# An antibody Fv at the surface of a DUF6894 protein

Target, a DUF6894 domain-containing protein from Rhizobiaceae: MPRFFFHILTRTNIIRDEEGTDLTDLGAARSEAIKDARGMMSMAIREGRDLSHRHIEICDAVGTLLLKVAFSEAYEPGD

Starting heavy and light variable domains: VH: EVQLVESGGGLVQPGGSLRLSCAASGFIFTEKSIHWVRQSPGKGLEWVARIHQLRFTTRYADSVKGRFTISADTSKNTAYLQMNSLRAEDTAIYYCSRVGSVRGLYFGYWGQGTLVTVSS VL: DIQMTQSPILLSASVGDRVTITCRASQDISNNLAWYQQRTNGSPRLLIYSASTLQSGVPSRFSGSRSGTDFTLTISSLQPEDEADYYCQQADRSPVTFGAGTKVEIK

Predicted starting complex, target first:
């Protein structure tokens, strides 16, 4: 099972994932990143903070960027 | 200085419950996973569970799935291991641990451990 | 799960001796292996990660090597404070797994 690394890009920093997560494929990794973004945004909104400009970079074990997921992809704009 | 301090161990009968605590300091609690690793005479060192506080994800060893729950309170910098339906084979010293500064599952920081004894 | 087979179970040696402990993985784990020291009544202490990289603060008499799925921890000149249990751990895939340990005694 491949291991994926989920680095969080903020405006000023990168919060690096040093452990990784074993997932079946890149599609599963994307779904995981979407869930992570929703969780972080949900908690931040309760504190009055907007994290929608953040991104998750999904990398493999050697550091190759496989996919970049914006936090804004985790929700649909409503009315 | 990174510190991890376990508490909550004790003697319990089979089928009973215990809750362990891991008080963490010296690092940004939400940026590093907390792991539980146990050590018993029969099975040696065995990884038990992990919580990733920022990503809200948990993982469990097959031997404890459905019986143990890992959680965290970020306001107290504390992780917890709720252990239900305890069995004799759960008798062990329970350590909380954190990975070191390098990439990979290498446990660079360990608490002193707390003893759980499950016996009639 | 990857099984880690550690030998010997018990090793008795004199101060100044060269000591070698081995660990075999049941499958390829690349260089994803750690060694830990645990003294009596102590917690595990990371000595080596990535098979051969020495953790900060660990004396240079400790070294690690890999040949295929066989991994070796070497203490070049055993010191009294090295009396401890030693464990290998694979870090290649979940769940991480440990060897059964090697007790090193000073005779």

The site on the target centred on an acidic loop containing Asp17, Glu18, Glu19 and Asp22. It extended over the strand residues Arg3, Phe5, Phe6 and Ile8, a loop at Ala61, and a helical surface from Glu32 to Met43. Numbering is sequential along each chain and follows no antibody convention.

All structures and outcomes here are computational predictions, and none was measured in a laboratory. Each round tested swaps on the baseline, the best design up to that point.

## The heavy-chain loops

Round 1 made three swaps in CDR-H3: heavy valine 99 to glutamate, arginine 103 to histidine and leucine 105 to asparagine. Val99 and Leu105 had rested against target Glu19, while Arg103 lay on target Phe5 and hydrogen-bonded to the Ala61 backbone. The variant was expected to be a much weaker binder, and it could not be placed reliably on the target. Putting an acid and an amide where nonpolar groups had flanked Glu19 may have been costly, although the swaps were not separated here.

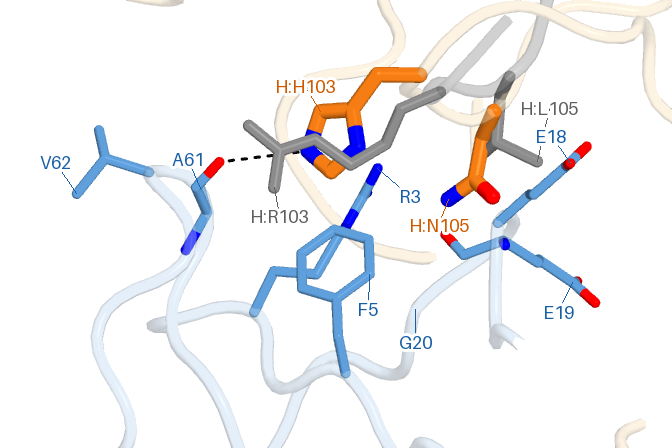
Heavy arginine 103 to histidine and leucine 105 to asparagine near target Phe5, Glu19 and Ala61, with old side chains gray, new ones orange and target residues blue. The close-ups each come from a single predicted structure, whose polar contacts are dashed; the text follows the consensus of the predictions, so the two can differ.

Round 2 changed heavy serine 33 to asparagine, arginine 55 to histidine and phenylalanine 56 to glutamine. Ser33 had hydrogen-bonded to target Glu19, and Phe56 had covered target Gly39, Met40 and Met43. Arg55 had packed against target Phe6 and Asp36, hydrogen-bonded to Thr21, and formed salt bridges with Asp17, Glu32 and Asp36. This design was expected to be a weaker binder. Its binding orientation was uncertain, perhaps because charge pairing and hydrophobic cover were removed together.

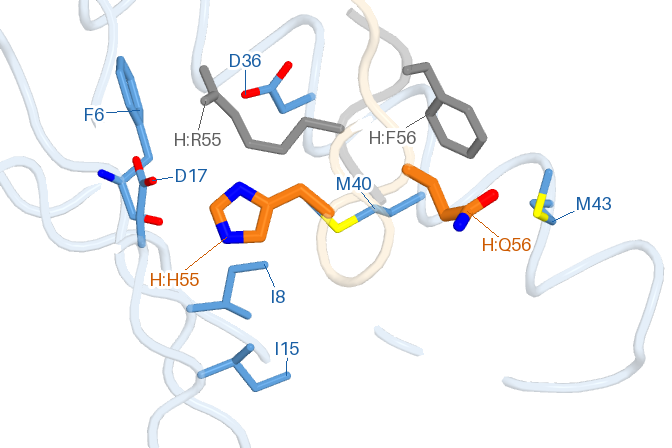
Heavy arginine 55 to histidine and phenylalanine 56 to glutamine, with target Phe6, Asp17, Asp36, Met40 and Met43.

Round 3 isolated heavy arginine 103 to histidine, at the contact with target Phe5 and Ala61. Predicted binding was about the same. Histidine preserved both interactions, though heavy Leu54 left target Ile15 and heavy Phe56 left Met40. The position apparently did not require arginine, which pointed to the other swaps, or the combination, as the cause of the loss in round 1.

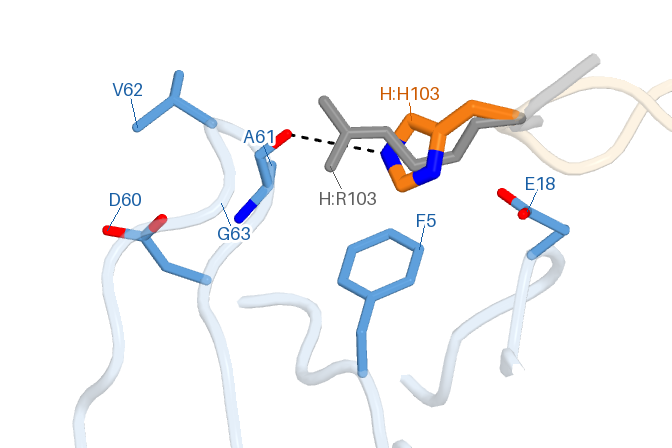
Heavy arginine 103 to histidine beside target Phe5, Glu18 and Ala61.

## CDR-L3 and the helical surface

In round 4, light arginine 93 to serine shortened a CDR-L3 side chain that only grazed target Arg3 and Asp22. The result was expected to be a comparable binder. Serine stayed just as peripheral, suggesting that the positive charge had contributed little.

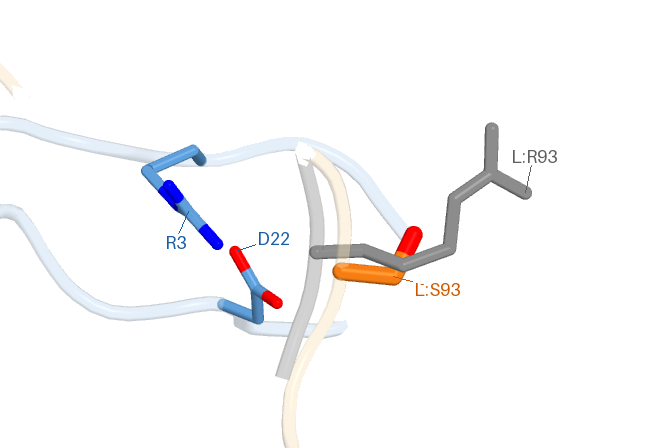
Light arginine 93 to serine near target Arg3 and Asp22.

Round 5 tested heavy phenylalanine 56 to glutamine alone, replacing the CDR-H2 ring that lay over target Gly39, Met40 and Met43. A weaker binder was expected. Glutamine made no consistent contact with the target. A glycine flanked by methionines offers a shallow nonpolar surface, which probably suited a flat ring better than a flexible amide. The starting design remained the baseline.

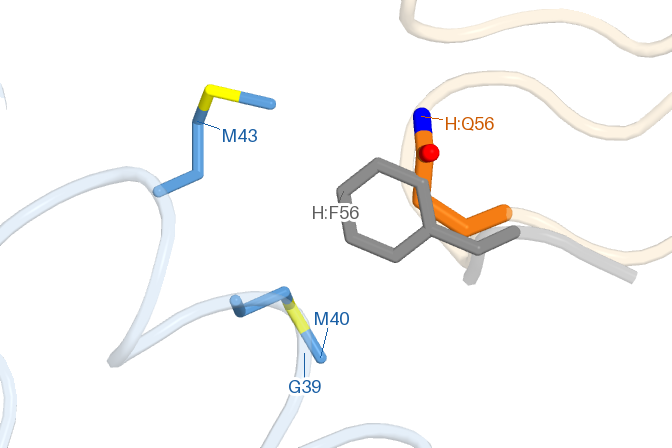
Heavy phenylalanine 56 to glutamine facing target Gly39, Met40 and Met43.

## Around Glu19 and Ile15

Round 6 changed heavy leucine 105 to isoleucine, where leucine had packed against target Glu19. The variant was expected to be a stronger binder and became the baseline. Isoleucine touched the same residue, so the contacts did not explain the gain. Branching closer to the backbone may have improved the fit or steadied CDR-H3.

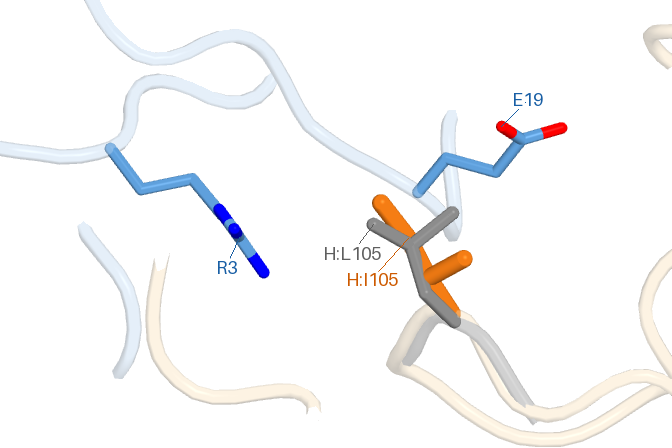
Heavy leucine 105 to isoleucine, with target Arg3 and Glu19.

Round 7 changed heavy glutamate 31 to tyrosine at the CDR-H1 contact with target Ile15. No real change in binding was predicted, and the swap was set aside. Tyrosine also leaned on Ile15, while heavy Arg50 lost a hydrogen bond to the target Gly20 backbone. A ring is a reasonable partner for isoleucine, but alone it brought no evident benefit.

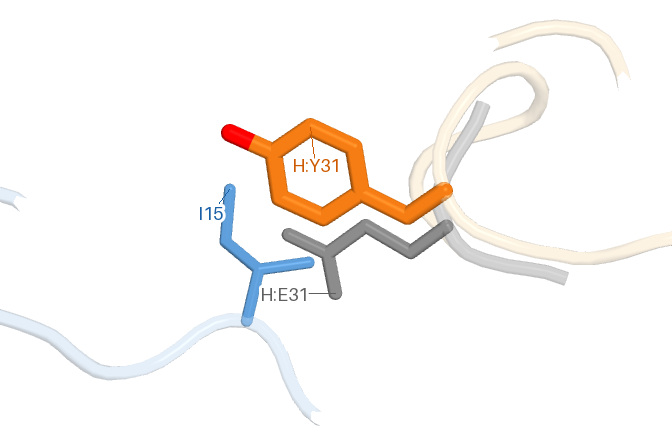
Heavy glutamate 31 to tyrosine against target Ile15.

Round 8 combined heavy glutamate 31 to tyrosine, heavy serine 101 to aspartate and light serine 94 to asparagine. Glu31 had touched target Ile15, Ser101 had no lasting contact, and Ser94 had packed against target Asp22 and hydrogen-bonded to it through backbone and side chain. Together they gave what was expected to be a stronger binder, and all three entered the baseline.

Tyr31 stayed on Ile15, Asp101 brushed target Glu18, and Asn94 only skimmed Arg3 and Asp22. The heavy Arg103 backbone gained a hydrogen bond to Glu18. However, heavy Arg50 lost its bond to Gly20, and heavy Leu54 left Ile8 and Ile15. These shifts offered no clear explanation, and this round could not credit any one swap.

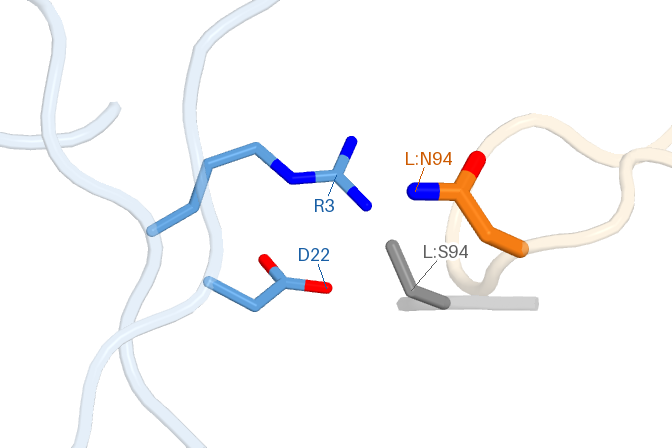
Light serine 94 to asparagine near target Arg3 and Asp22.

Round 9 changed heavy serine 33 to leucine, arginine 55 to serine and glycine 100 to arginine. Ser33 had bonded to target Glu19, and Gly100 had sat at the edge of Glu18. Arg55 had paired with target Asp17 and Asp36 and contacted Phe6 and Thr21. The design was expected to be a far weaker binder, and no dependable arrangement of the complex emerged. Losing the salt bridges was a plausible cause, as was crowding by the two larger residues.

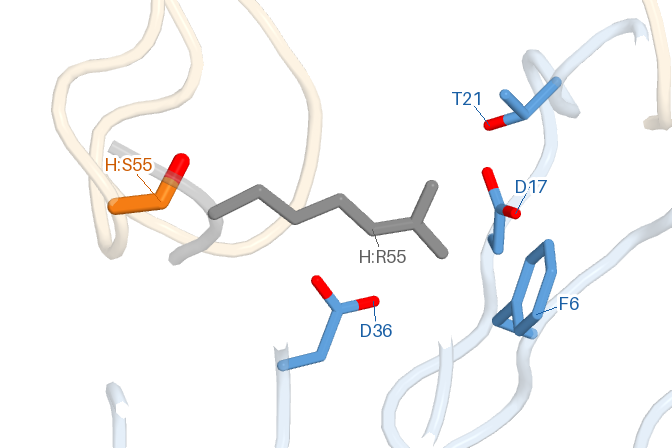
Heavy arginine 55 to serine, overlaid on the earlier design's pose, with target Phe6, Asp17, Thr21 and Asp36.

## CDR-H3 and CDR-L3 beside Arg3 and Glu18

In round 10, light aspartate 92 to glutamate lengthened a residue whose backbone hydrogen-bonded to target Arg3. An equivalent binder was expected, so aspartate stayed. The bond persisted, as would suit a contact that did not involve the binder's side chain.

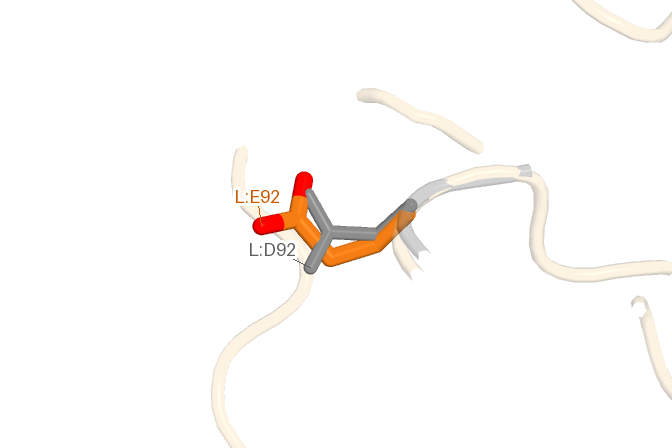
Light aspartate 92 to glutamate, with no target residue near enough to be drawn.

Round 11 changed heavy glycine 104 to glutamine, at a backbone-to-backbone hydrogen bond with target Glu18. This variant was expected to be a weaker binder. Glutamine kept that bond and added one to target Arg3, and heavy Lys32 gained a salt bridge with Glu18. However, heavy Arg103 lost its backbone bond to Glu18, and heavy Asp101 came close to that like-charged residue. Glycine may have allowed a loop shape that the added contacts could not make up for.

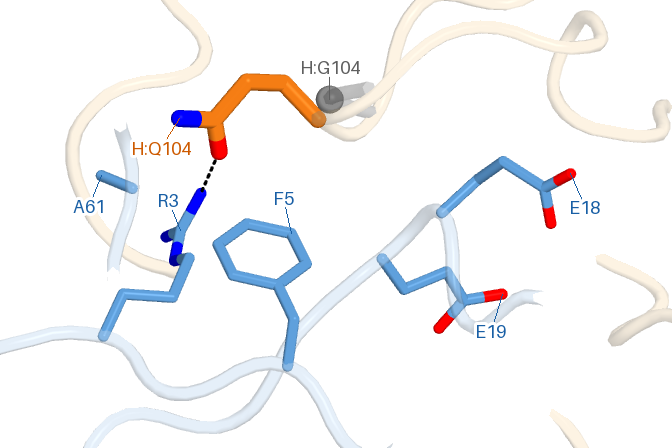
Heavy glycine 104 to glutamine among target Arg3, Phe5, Glu18 and Glu19.

Round 12 tried heavy isoleucine 105 to leucine, restoring the original neighbour of target Glu19. The reversal was expected to yield a weaker binder. Leucine still packed against Glu19, but isoleucine had now been preferred in two backgrounds, which suggested that side-chain shape mattered.

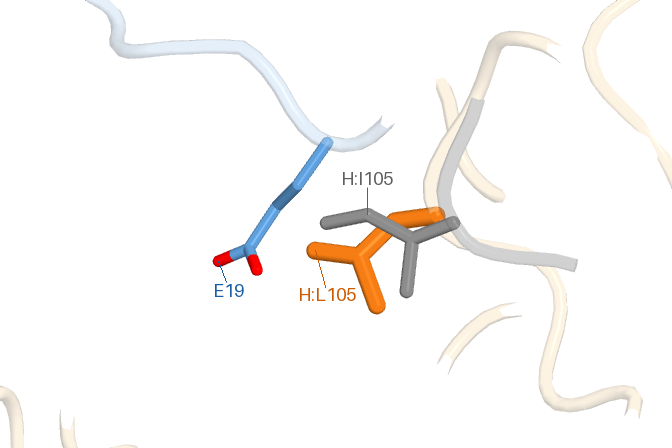
Heavy isoleucine 105 to leucine against target Glu19.

Round 13 enlarged another residue resting on target Glu19, changing heavy valine 99 to isoleucine. Binding was predicted to be essentially unchanged, and valine was retained. Isoleucine reached target Glu18 as well, while heavy Arg103 traded its backbone bond to Glu18 for a salt bridge. There seemed to be room for the extra carbon but little reward for it.

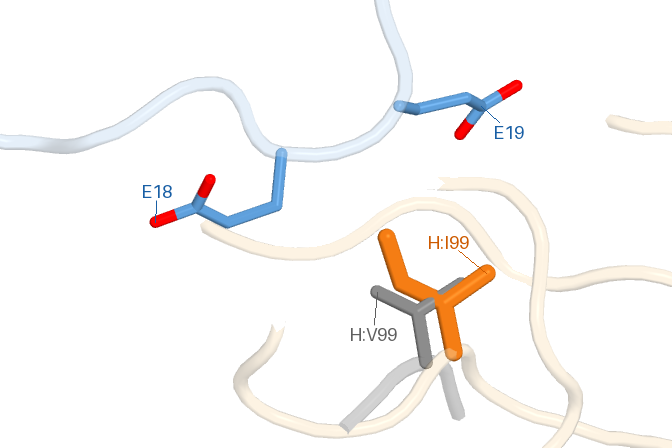
Heavy valine 99 to isoleucine beside target Glu18 and Glu19.

In round 14, light asparagine 94 to serine reverted a residue in marginal contact with target Arg3 and Asp22. The revertant was expected to be a weaker binder. Serine remained marginal and did not recover its earlier hydrogen bonds to Asp22. This supported a contribution from Asn94 in round 8, although the contacts did not reveal why.

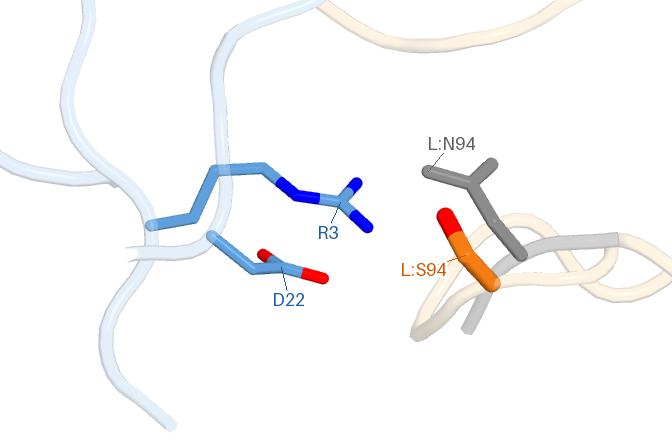
Light asparagine 94 to serine near target Arg3 and Asp22.

## The acidic surface from Glu19 to Asp36

Round 15 changed heavy serine 33 to alanine, removing the hydroxyl from a residue that hydrogen-bonded to target Glu19. Here a stronger binder was expected, and it became the baseline. Alanine made only slight contact with Glu19, while heavy Arg55 regained a salt bridge with target Glu32. The serine bond was evidently dispensable, and a smaller residue may have let the loops settle better.

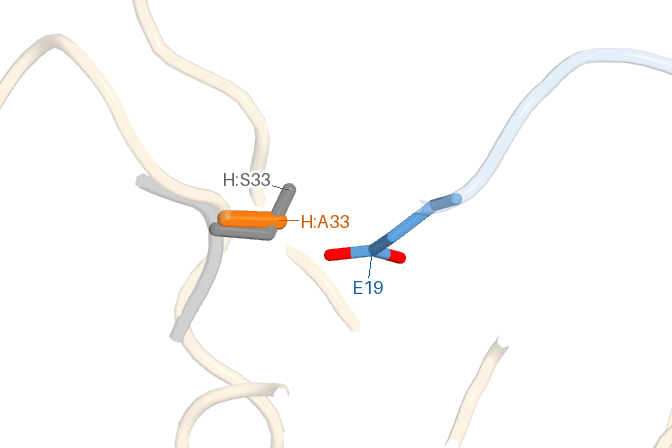
Heavy serine 33 to alanine beside target Glu19.

Round 16 changed light asparagine 94 to glycine, again at the fringe of target Arg3 and Asp22. The design was expected to be a weaker binder. Glycine made similarly faint contacts. Since serine had also fallen short, asparagine may have helped shape CDR-L3 rather than gripping the target.

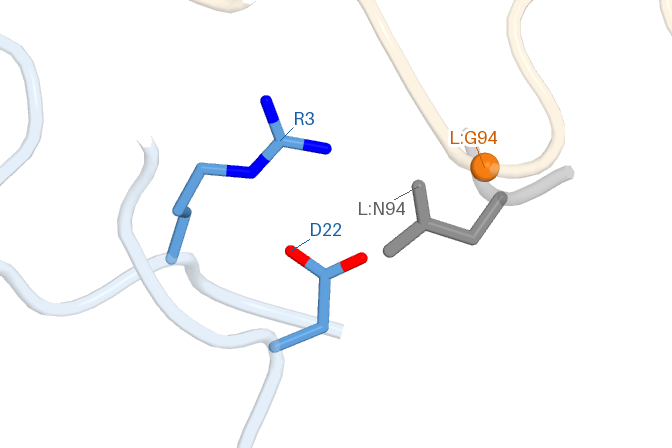
Light asparagine 94 to glycine, with target Arg3 and Asp22.

Round 17 revisited light arginine 93 to serine, with the arginine now only brushing target Arg3. A similar binder was again expected, and the swap was not kept. Serine also brushed Arg3, consistent with a side chain of little importance to the interface.

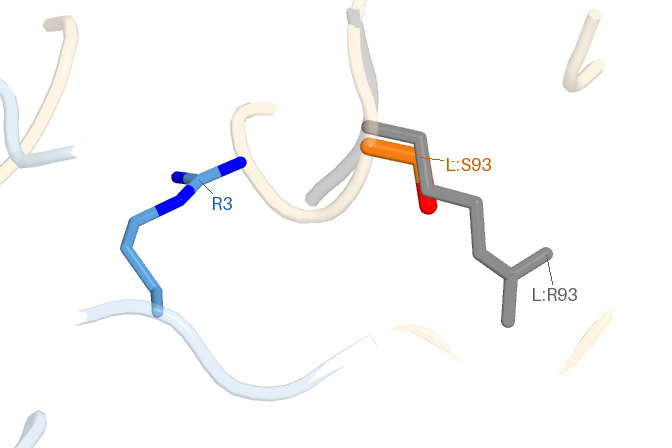
Light arginine 93 to serine near target Arg3.

Round 18 changed heavy arginine 55 to tyrosine. The arginine had packed against target Phe6 and Asp36, hydrogen-bonded to Thr21, and formed salt bridges with Glu32 and Asp36. The variant was expected to be a much weaker binder. Tyrosine lay against Asp36 and Met40 without those polar interactions, and heavy Phe56 shifted from target Gly39 toward Met43. This acidic pocket probably needed a long, positively charged side chain, a reading that also fitted rounds 2 and 9.

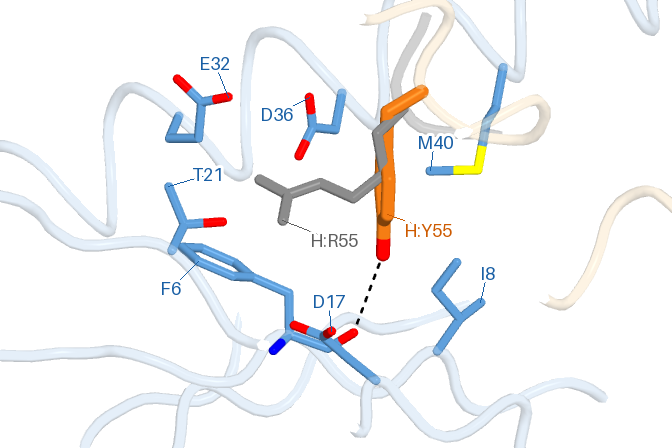
Heavy arginine 55 to tyrosine among target Phe6, Asp17, Thr21, Glu32, Asp36 and Met40.

## The resulting complex

The best design overall came from round 15: VH: EVQLVESGGGLVQPGGSLRLSCAASGFIFTYKAIHWVRQSPGKGLEWVARIHQLRFTTRYADSVKGRFTISADTSKNTAYLQMNSLRAEDTAIYYCSRVGDVRGIYFGYWGQGTLVTVSS VL: DIQMTQSPILLSASVGDRVTITCRASQDISNNLAWYQQRTNGSPRLLIYSASTLQSGVPSRFSGSRSGTDFTLTISSLQPEDEADYYCQQADRNPVTFGAGTKVEIK

It differed from the start by heavy Tyr31, Ala33, Asp101 and Ile105 and light Asn94. It was expected to be a much stronger binder than the starting design, with moderate confidence in the modelled interface.

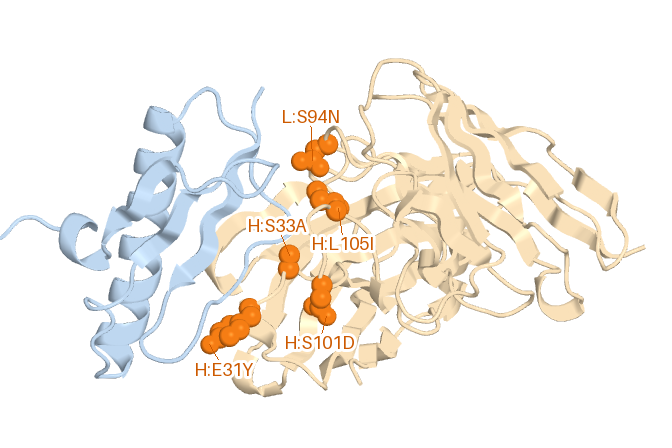
The whole final complex, with the target pale blue, the binder pale orange and side chains that differ from the start as orange spheres.

## What this target wants from a binder

The predictions favored a CDR-H2 that matched both the acidic and nonpolar parts of the helical surface. That meant arginine at heavy 55 for target Glu32 and Asp36, and phenylalanine at heavy 56 over Gly39 and Met40. Heavy Leu54 added untested packing against target Ile15 and Met40.

Around target Glu19, heavy His35 and Arg50 supplied a hydrogen bond and a salt bridge, though neither was varied. Their neighbours fared best as compact nonpolar residues: alanine at heavy 33, valine or isoleucine at 99, and isoleucine at 105. Glycine was favored at heavy 104, whose backbone met target Glu18. Light 91 and 92 held target Arg3 through their backbones, and light 94 preferred asparagine for reasons that remained unclear. Heavy 31 and 103 and light 92 and 93 tolerated the alternatives tried.

The predictions argued against removing the charge at heavy 55, making heavy 56 polar, enlarging heavy 104 or shrinking light 94. They also cautioned against polar residues at heavy 99 and 105 and larger ones at heavy 33, although those were tested only in combination. An added hydrogen bond was not by itself a sign of stronger predicted binding.